# Tuning an antibody Fv against a peptidase A2 domain

The target was a peptidase A2 domain-containing protein from the Microgenomates group, possibly a single domain of it. Every structure and binding effect here is a computational best guess, and none was measured.

Target: MIYLSGNHPFLRLKINLPKDRWKTIECLIDTGFSGGVSLPQKFRKYFFEDKFVETRFALADGSEIITDATYTKVEYNRKLKDVTIVFIGNSGCLVGVEFLNHMKFCFDFEERKVSLE

Starting Fv: VH: DVQLQESGPSLVKPSQTLSLTCSVTGDSNRNGYWSWIRKFPGNRLEYMGYVSSLGYTEYNPSLKSRISITRDTSKNQYYLDLNSVTTEDTATYYCANLRRGYWGQGTLVTVSA VL: DIVLTQSPATLSVTPGNSVSLSCRASQSIDEVLHWYQQKSHESPRLLIKYADARASGIPSRFRGRGRGTRFRLSINSVETEDFGMYFCQQNSKQPWTFGGGTKLEIK

Structure prediction before any mutation:
């Protein structure tokens, strides 16, 4: 499900956790985020630390951070996508360009409507 | 399984450099944050700093001017250099990967004239 | 630096009884707090990660809880192998820091 909260587009999607568990997460759609999904650091407890890969990640302000990444599947609208997971920030989940690839995202600011197909 | 082993001198004179090696086996070039931690007499633990798999370092500010953590990925080894030691640097030194929960056995280093 | 204050410094208990150890942070660390056990002449052993998740192989009698600045480690029905030092540790902000420890000893 895609929706607006205030002036920002949000996406409700399911993320696959180890042992084939699925958790619903609500993510800000952030076209300035080049990755797949960003989760708060506390979500690391659900994943296997031995599977993490250290990676460089560019932020919108041009700075780089070094962070751990892992891979899993997400489900939106009955479709599965493989995504890169990073653990940035303390407050919320993000979806980025890697996830949006091959989809049509529209935000009509005049009509206050948002869609993702 | 992954094993970490510290090695180096057990006695260092004041004003010298303390140099230790962490050898990692069973985990060829795994990613993560390879850290040095020391335990003082009286059971106080101090995080000293890390070197990452990409070669980035971050040091405890209390040690910043004296500490260097380096690596040799071809040997799977991580090195601690602590300059200008005093008797207050006497401690048991551990190498560890704190996020993955791996610790070495620790090595006692005494700084004494 | 984030200071972790553990209490009590020493906790004496008869095996079979339950105990609770405290760790207080000087500022919020959300849930990014871990608990270690260290017995004499051994390396620290990770017990609890991210406030409440038991590490692999850790018995269910060990339970963690907390968020923000106040954290607890509970040991239900203490066994003789549980005696030793317990440390909390935070990875929320550099430098990463440890608490001063609680010694769990036989009464």
């Amino acid at each position: 499900m895609i929706y607006l909260s205030g002036n920002h587009p949000f996406l409700r999607l399911k993320i696959n956790l180890p042992k084939d568990r699925w958790k619903t997460i609500e993510c800000l759609i952030d076209t300035g985020f080049s990755g797949g999904v960003s989760l708060p650091q506390k979500f690391r407890k659900y994943f296997f630390e031995d599977k993490f890969v250290e990676t460089r990640f560019a932020l919108a302000d041009g700075s780089e951070i070094i962070t751990d990444a892992t891979y899993t599947k997400v489900e939106y609208n009955r479709k599965l996508k493989d995504v890169t997971i990073v653990f940035i920030g303390n407050s919320g989940c993000l979806v980025g360009v890697e996830f949006l690839n091959h989809m049509k995202f529209c935000f009509d600011f005049e009509e206050r409507k948002v869609s993702l197909e | 399984d992954v094993q970490l082993q510290e090695s180096g001198p057990s006695l260092v004179k004041p004003s010298q450099t303390l140099s230790l090696t962490c050898s990692v086996t069973g985990d060829s070039n795994r990613n993560g944050y390879w850290s040095w931690i020391r335990k003082f007499p009286g059971n106080r633990l101090e995080y000293m700093g890390y070197v990452s798999s990409l070669g980035y370092t971050e040091y405890n500010p209390s040690l910043k001017s004296r500490i260097s953590i380096t690596r040799d990925t071809s040997k799977n080894q991580y090195y601690l250099d602590l300059n200008s030691v005093t008797t207050e640097d006497t401690a048991t030194y551990y190498c560890a990967n704190l996020r993955r929960g791996y610790w070495g056995q620790g090595t006692l280093v005494t700084v004494s004239a | 630096d984030i200071v972790l204050t553990q209490s009590p410094a020493t906790l004496s208990v008869t095996p079979g009884n339950s105990v609770s150890l405290s760790c207080r942070a000087s500022q919020s660390i959300d849930e990014v707090l871990h608990w270690y056990q260290q017995k004499s002449h051994e390396s620290p052993r990770l017990l609890i990660k991210y406030a409440d998740a038991r590490a692999s192989g850790i018995p269910s009698r060990f339970r963690g809880r907390g968020r923000g600045t106040r954290f607890r480690l509970s040991i239900n029905s203490v066994e003789t192998e549980d005696f030793g030092m317990y440390f909390c540790q935070q990875n929320s902000k550099q430098p990463w820091t440890f608490g001063g420890g609680t010694k769990l000893e036989i009464k």

Numbering is sequential along each chain. Binder residues carry a VH or VL label, and unlabelled residues belong to the target.

The starting Fv straddled strands and helices. On the strands, VH Ser52, VH Ser53 and the backbone of VH Leu54 hydrogen-bonded to Glu54, while VH Tyr56 lay against Arg56 and Ile66. On the helices, VH Arg100 and VH Tyr102 held Asp50, and VH Arg99 rested against the like-charged Arg44. VL Tyr50 covered Gln41, Arg44 and Lys45. VL Glu31 formed salt bridges with Lys42 and Lys45, and VL Asp52 also paired with Lys45.

## 1. VH Y33S, S53R and Y56L

These swaps were predicted to weaken binding sharply. They shrank VH Tyr33, which grazed the strands, removed the ring lying on Arg56 and Ile66, and replaced a serine bonded to Glu54 with bulky arginine. The mutant could not be placed reliably, leaving the cause open.

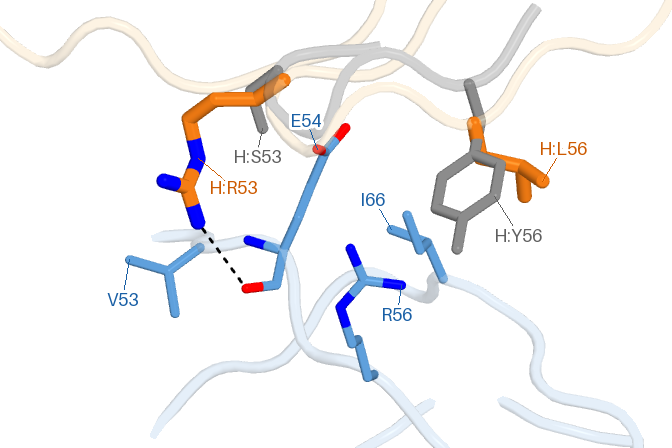
VH Y56L and S53R near target Glu54, Arg56 and Ile66, with old side chains gray, new ones orange and target residues blue. Each close-up shows one of several predicted models, with close polar atoms joined by dashes; some don't hold up in repeat predictions, and the text doesn't count them.

## 2. VL N91D

This mutant outperformed the start in silico and became the current lead. Aspartate, like asparagine, only brushed Gln41, but VH Tyr33 now lay against Asp68 and hydrogen-bonded to it. The benefit may therefore have been indirect.

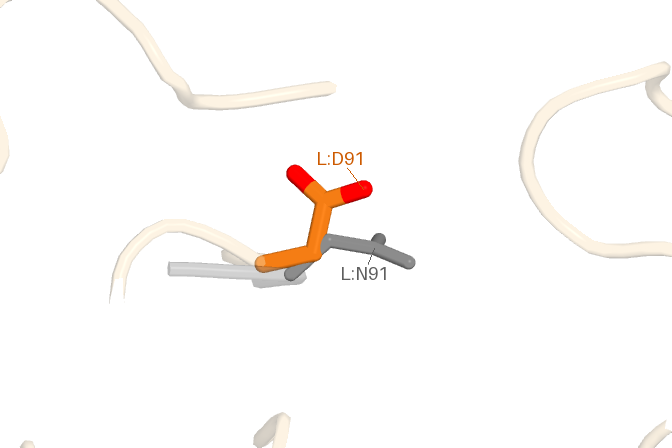
VL N91D, with no target residue near enough to draw.

## 3. VH Y33S and R99Y

By the score, this pair was far inferior to the current lead. The swaps removed the tyrosine engaging Asp68 and the arginine beside Arg44. No dependable binding mode emerged, and either could have been responsible.

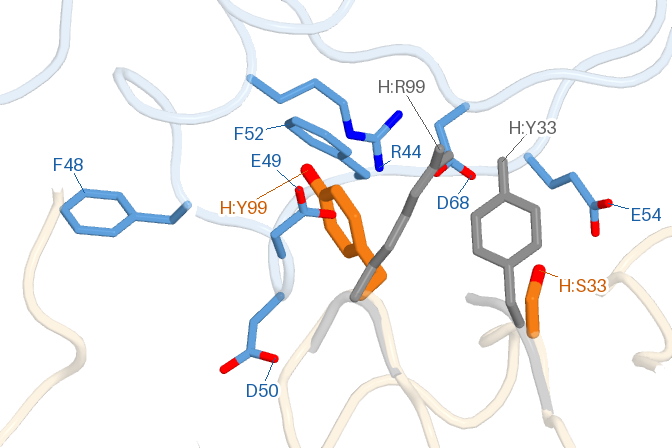
VH R99Y and Y33S overlaid on the earlier pose, near target Arg44, Glu54 and Asp68.

## 4. VH Y56H with VL Y50F

The mutant underperformed in silico. VH His56 lost the tyrosine's contact with Ile66. VL Phe50 stayed against Arg44 and Lys45 but left Lys42 and, lacking a hydroxyl, made no hydrogen bond to Arg44. Even these conservative swaps cost contacts.

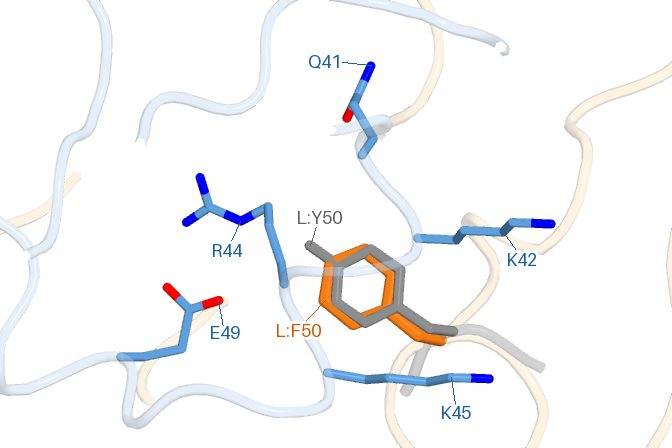
VL Y50F among target Lys42, Arg44 and Lys45.

## 5. VH L54R and R100Y with VL Y50W

Weaker binding was predicted for this combination. VH Arg54 kept the backbone bond to Glu54 but left Thr55, and VL Trp50 hydrogen-bonded to Glu49 instead of Arg44. Neutral VH Tyr100 could not preserve the salt bridge to Asp50, which also lost its bond from VH Tyr102. Releasing that acid plausibly contributed.

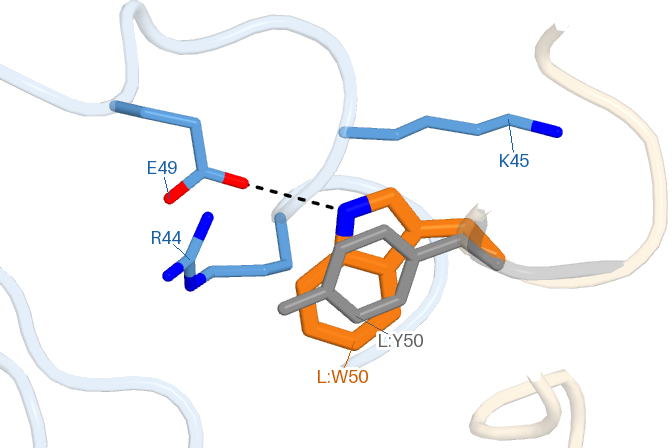
VL Y50W near target Arg44, Lys45 and Glu49, with the old binder overlaid on the new pose.

## 6. VH N29S and Y33S with VL D30S

The serine swaps were inferior by the score. VH Ser29 let go of the Asp50 backbone, VH Ser33 bonded to Glu54 instead of Asp68, and VL Ser30 settled against Asn90. The VH Arg100 salt bridge and the VH Leu54 backbone bond also disappeared, suggesting a wider loosening.

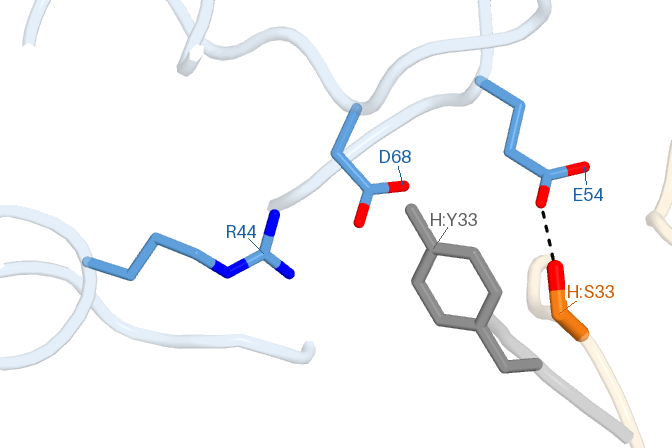
VH Y33S with target Arg44, Glu54 and Asp68.

## 7. VH Y56I with VL D91R

This mutant roughly tied with the current lead in silico and was not kept. VH Ile56 preserved the Ile66 contact. The Fv shifted, with VL Arg91 pairing with Glu49 and VL Asp30 with Lys45. Those salt bridges may have offset losses, including the packing of VH Tyr33 against Asp68.

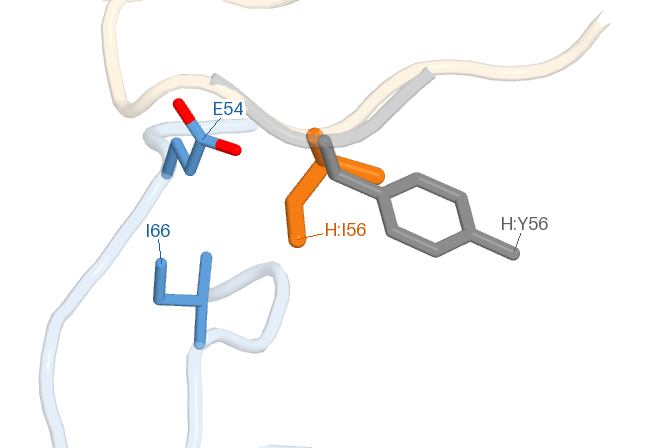
VH Y56I near target Glu54 and Ile66, with the old binder overlaid on the new pose.

## 8. VH Y56S and R99K with VL D30N

Together, these swaps were predicted to weaken binding. VH Lys99 sat against Arg44 as arginine had, but the short VH Ser56 scarcely reached Ile66. VL Asn30 no longer grazed Lys42, and neighbouring VL Glu31 lost its lysine salt bridges. Both packing and charge pairing seemed to suffer.

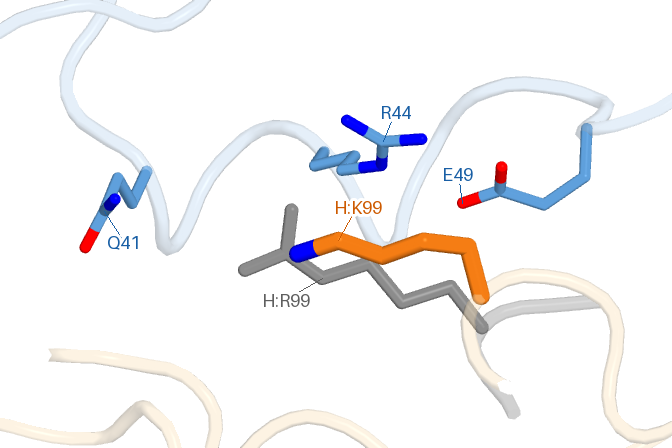
VH R99K beside target Gln41, Arg44 and Glu49.

## 9. VH N29Q with VL D91E and S92R

In silico, the mutant underperformed the current lead. VH Gln29 retained the bond to the Asp50 backbone, while VL Glu91 and VL Arg92 only skimmed the target. VL Glu31 again lost its salt bridges to Lys42 and Lys45, a plausible source of the decline.

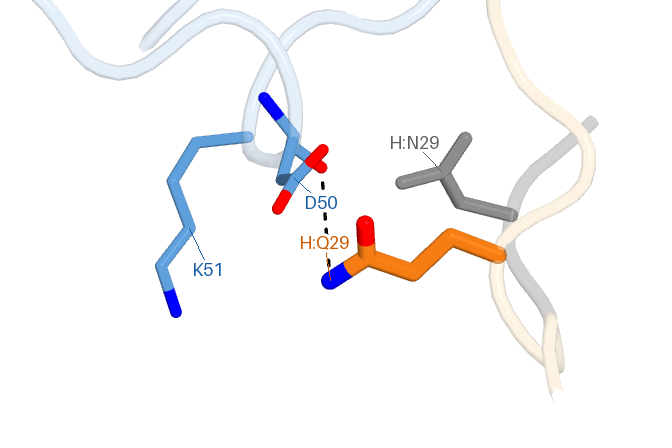
VH N29Q next to target Asp50 and Lys51.

## 10. VH L54I with VL S92G

This pair proved inferior by the score. VH Ile54, branched closer to the backbone than leucine, kept the Glu54 bond but traded Thr55 for Ile66. VL Gly92 remained peripheral. Farther away, VH Tyr102 lost its hydrogen bond to Asp50, which may have mattered.

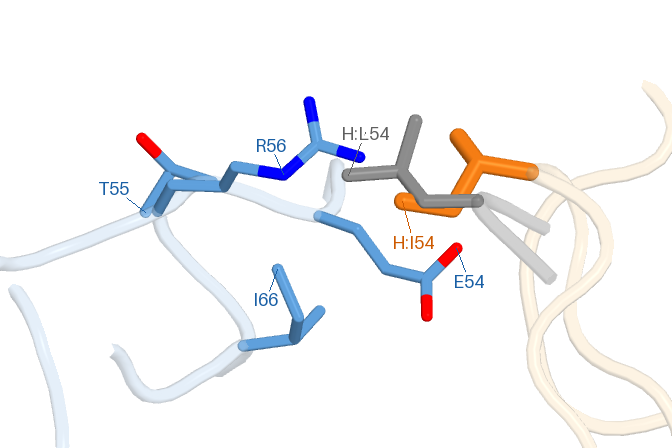
VH L54I among target Glu54, Thr55 and Ile66.

## 11. VH S52L and Y56K

These swaps were predicted to strengthen binding and joined VL N91D in the current lead. VH Leu52 exchanged serine's hydrogen bond to Glu54 for packing against Glu54 and Ile66. VH Lys56 still lay on Ile66, presumably through its long aliphatic stem, and VL Asp30 came to rest against Lys42. Fuller nonpolar coverage of the strands could explain the gain, though neither swap was tested alone.

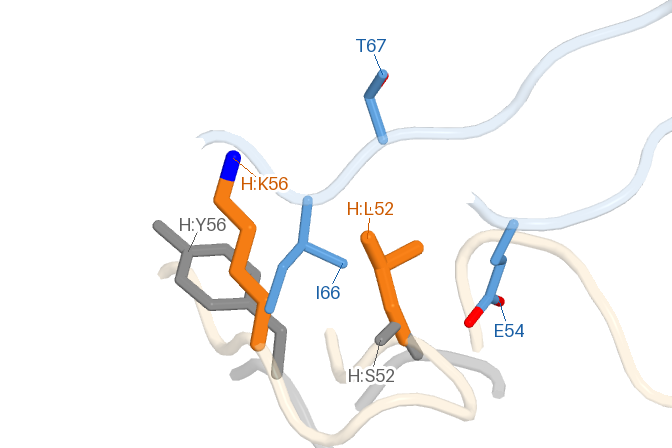
VH S52L and Y56K with target Glu54, Ile66 and Thr67.

## 12. VH N31S and R99Y

The mutant underperformed heavily in silico and had no trustworthy placement. VH Asn31 had bonded to the Phe52 backbone and touched Val53 and Glu54, while VH Arg99 had lain against Arg44. Sharing VH R99Y with mutant 3 made that swap a suspect.

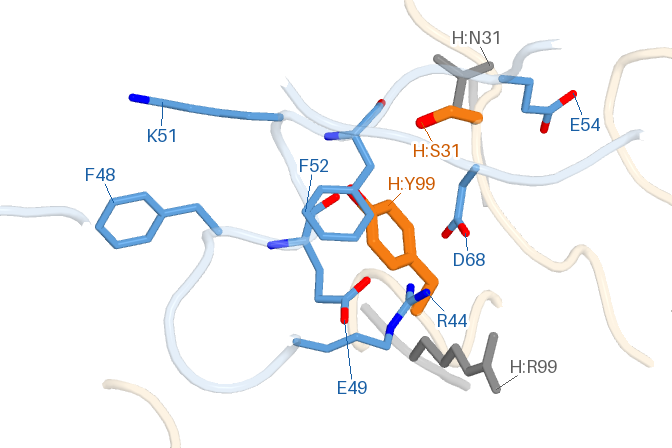
VH R99Y and N31S overlaid on the earlier pose, near target Arg44, Phe52 and Glu54.

## 13. VH N31S and L52M with VL S92F

Superior by the score, this mutant became the current lead. VH Ser31 kept the Phe52 backbone bond and the Val53 contact, pointing further toward VH R99Y as the problem in mutant 12. Flexible VH Met52 lay against Glu54 and Thr67, while VL Phe92 merely brushed Gln41. VH Asn29 gained a bond to the Phe52 backbone and VH Leu54 met Thr55, although VH Ser53 lost a bond to Glu54. No swap could be credited alone.

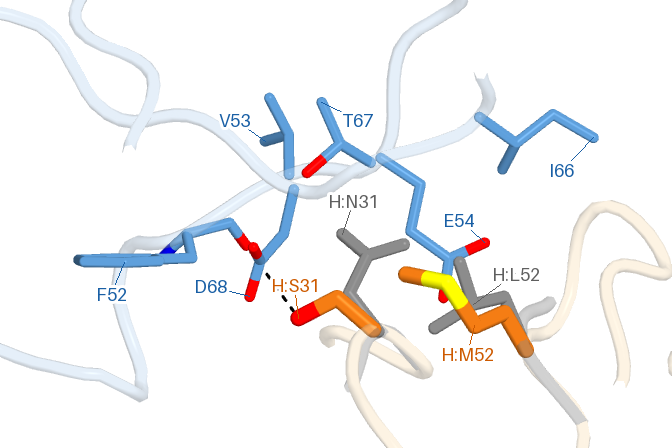
VH L52M and N31S near target Phe52, Val53, Glu54 and Thr67.

## 14. VH S31R and Y33L with VL D91Y

Binding was predicted to weaken greatly. The replaced residues had hydrogen-bonded to the Phe52 backbone, Asp68 and Gln41, respectively. Added bulk or the missing VH Tyr33 hydroxyl might have been to blame, but the modelled complex was too uncertain to tell.

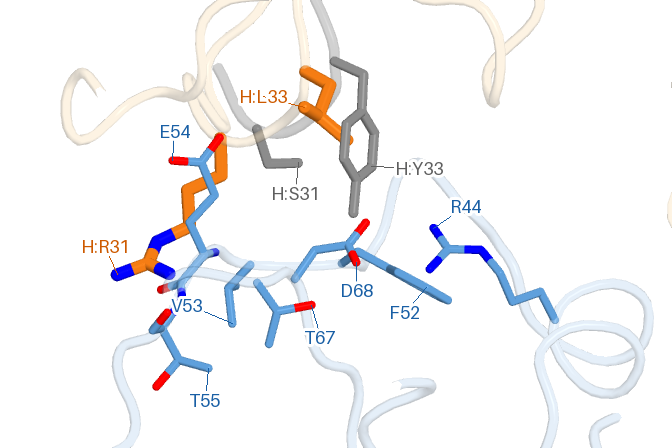
VH Y33L and S31R overlaid on the earlier pose, near target Phe52, Val53 and Asp68.

## 15. VH N29D and Y102R

This mutant was inferior to the current lead by the score. VH Asp29 lost the bonds to the Asp50 and Phe52 backbone, perhaps because it lacked asparagine's amide donor and brought negative charge near Asp50. VH Arg102 found no stable partner where tyrosine had held Asp50, and the VH Arg100 salt bridge broke.

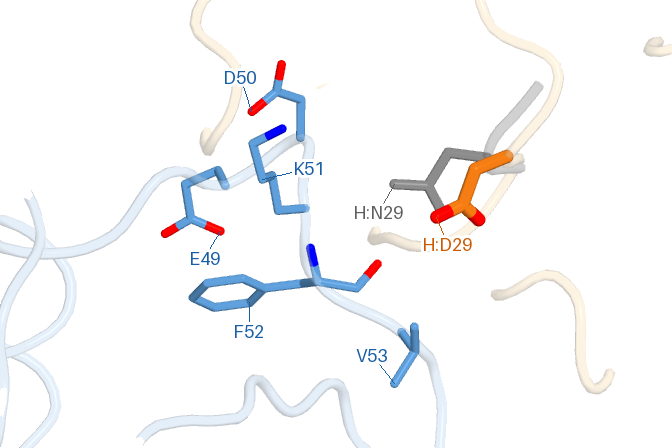
VH N29D near target Glu49, Asp50 and Phe52.

## 16. VH R99W

This single swap underperformed by a wide margin in silico. Tryptophan removed the like-charge pairing and lay against Arg44, Glu49 and Phe52. However, VH Tyr33 came off Asp68 and VH Gly32 lost its backbone bond to Glu54. The large ring probably made its contacts at the expense of the neighbouring loop.

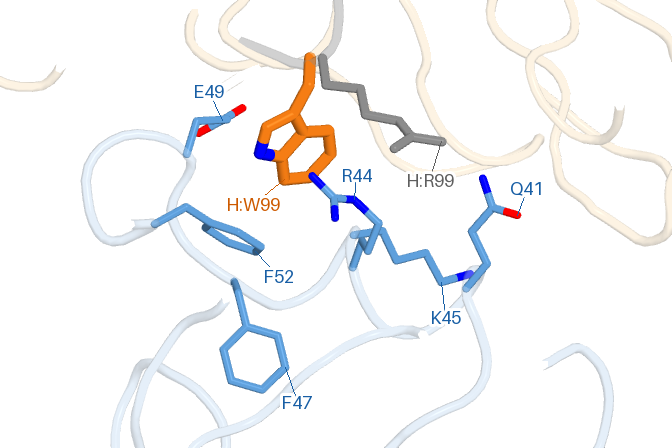
VH R99W among target Arg44, Glu49 and Phe52.

## The final design and what the target favored

Mutant 13 was the best overall, far superior to the start by the score and with a confidently predicted interface. It carried VH N31S, S52M and Y56K, plus VL N91D and S92F.

Final Fv: VH: DVQLQESGPSLVKPSQTLSLTCSVTGDSNRSGYWSWIRKFPGNRLEYMGYVMSLGKTEYNPSLKSRISITRDTSKNQYYLDLNSVTTEDTATYYCANLRRGYWGQGTLVTVSA VL: DIVLTQSPATLSVTPGNSVSLSCRASQSIDEVLHWYQQKSHESPRLLIKYADARASGIPSRFRGRGRGTRFRLSINSVETEDFGMYFCQQDFKQPWTFGGGTKLEIK

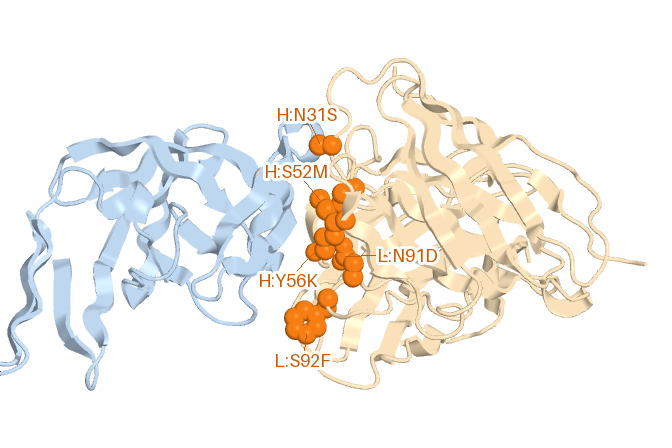
The final complex, with the target pale blue, the binder pale orange and side chains that differ from the start as orange spheres.

On the strands, the predictions favored backbone bonds to Glu54 from VH Gly32, VH Ser53 and VH Leu54, with VH Tyr33 holding Asp68. Side chains with aliphatic reach suited VH 52 and VH 56, near Ile66 and Thr67. Neutral polar residues, VH Asn29 and VH Ser31, suited the exposed backbone around Phe52.

On the helices, they favored VH Arg100 and VH Tyr102 at Asp50, VL Tyr50 at Arg44, and acids at VL 30, VL 31 and VL 52 facing Lys42 and Lys45.

The predictions argued most directly against an aromatic ring at VH 99, despite the apparent charge mismatch of arginine there. They also disfavored mutants that replaced VH Tyr33, loosened the hold on Asp50 or stripped VL Glu31 of its lysine partners, although that evidence came from combined swaps.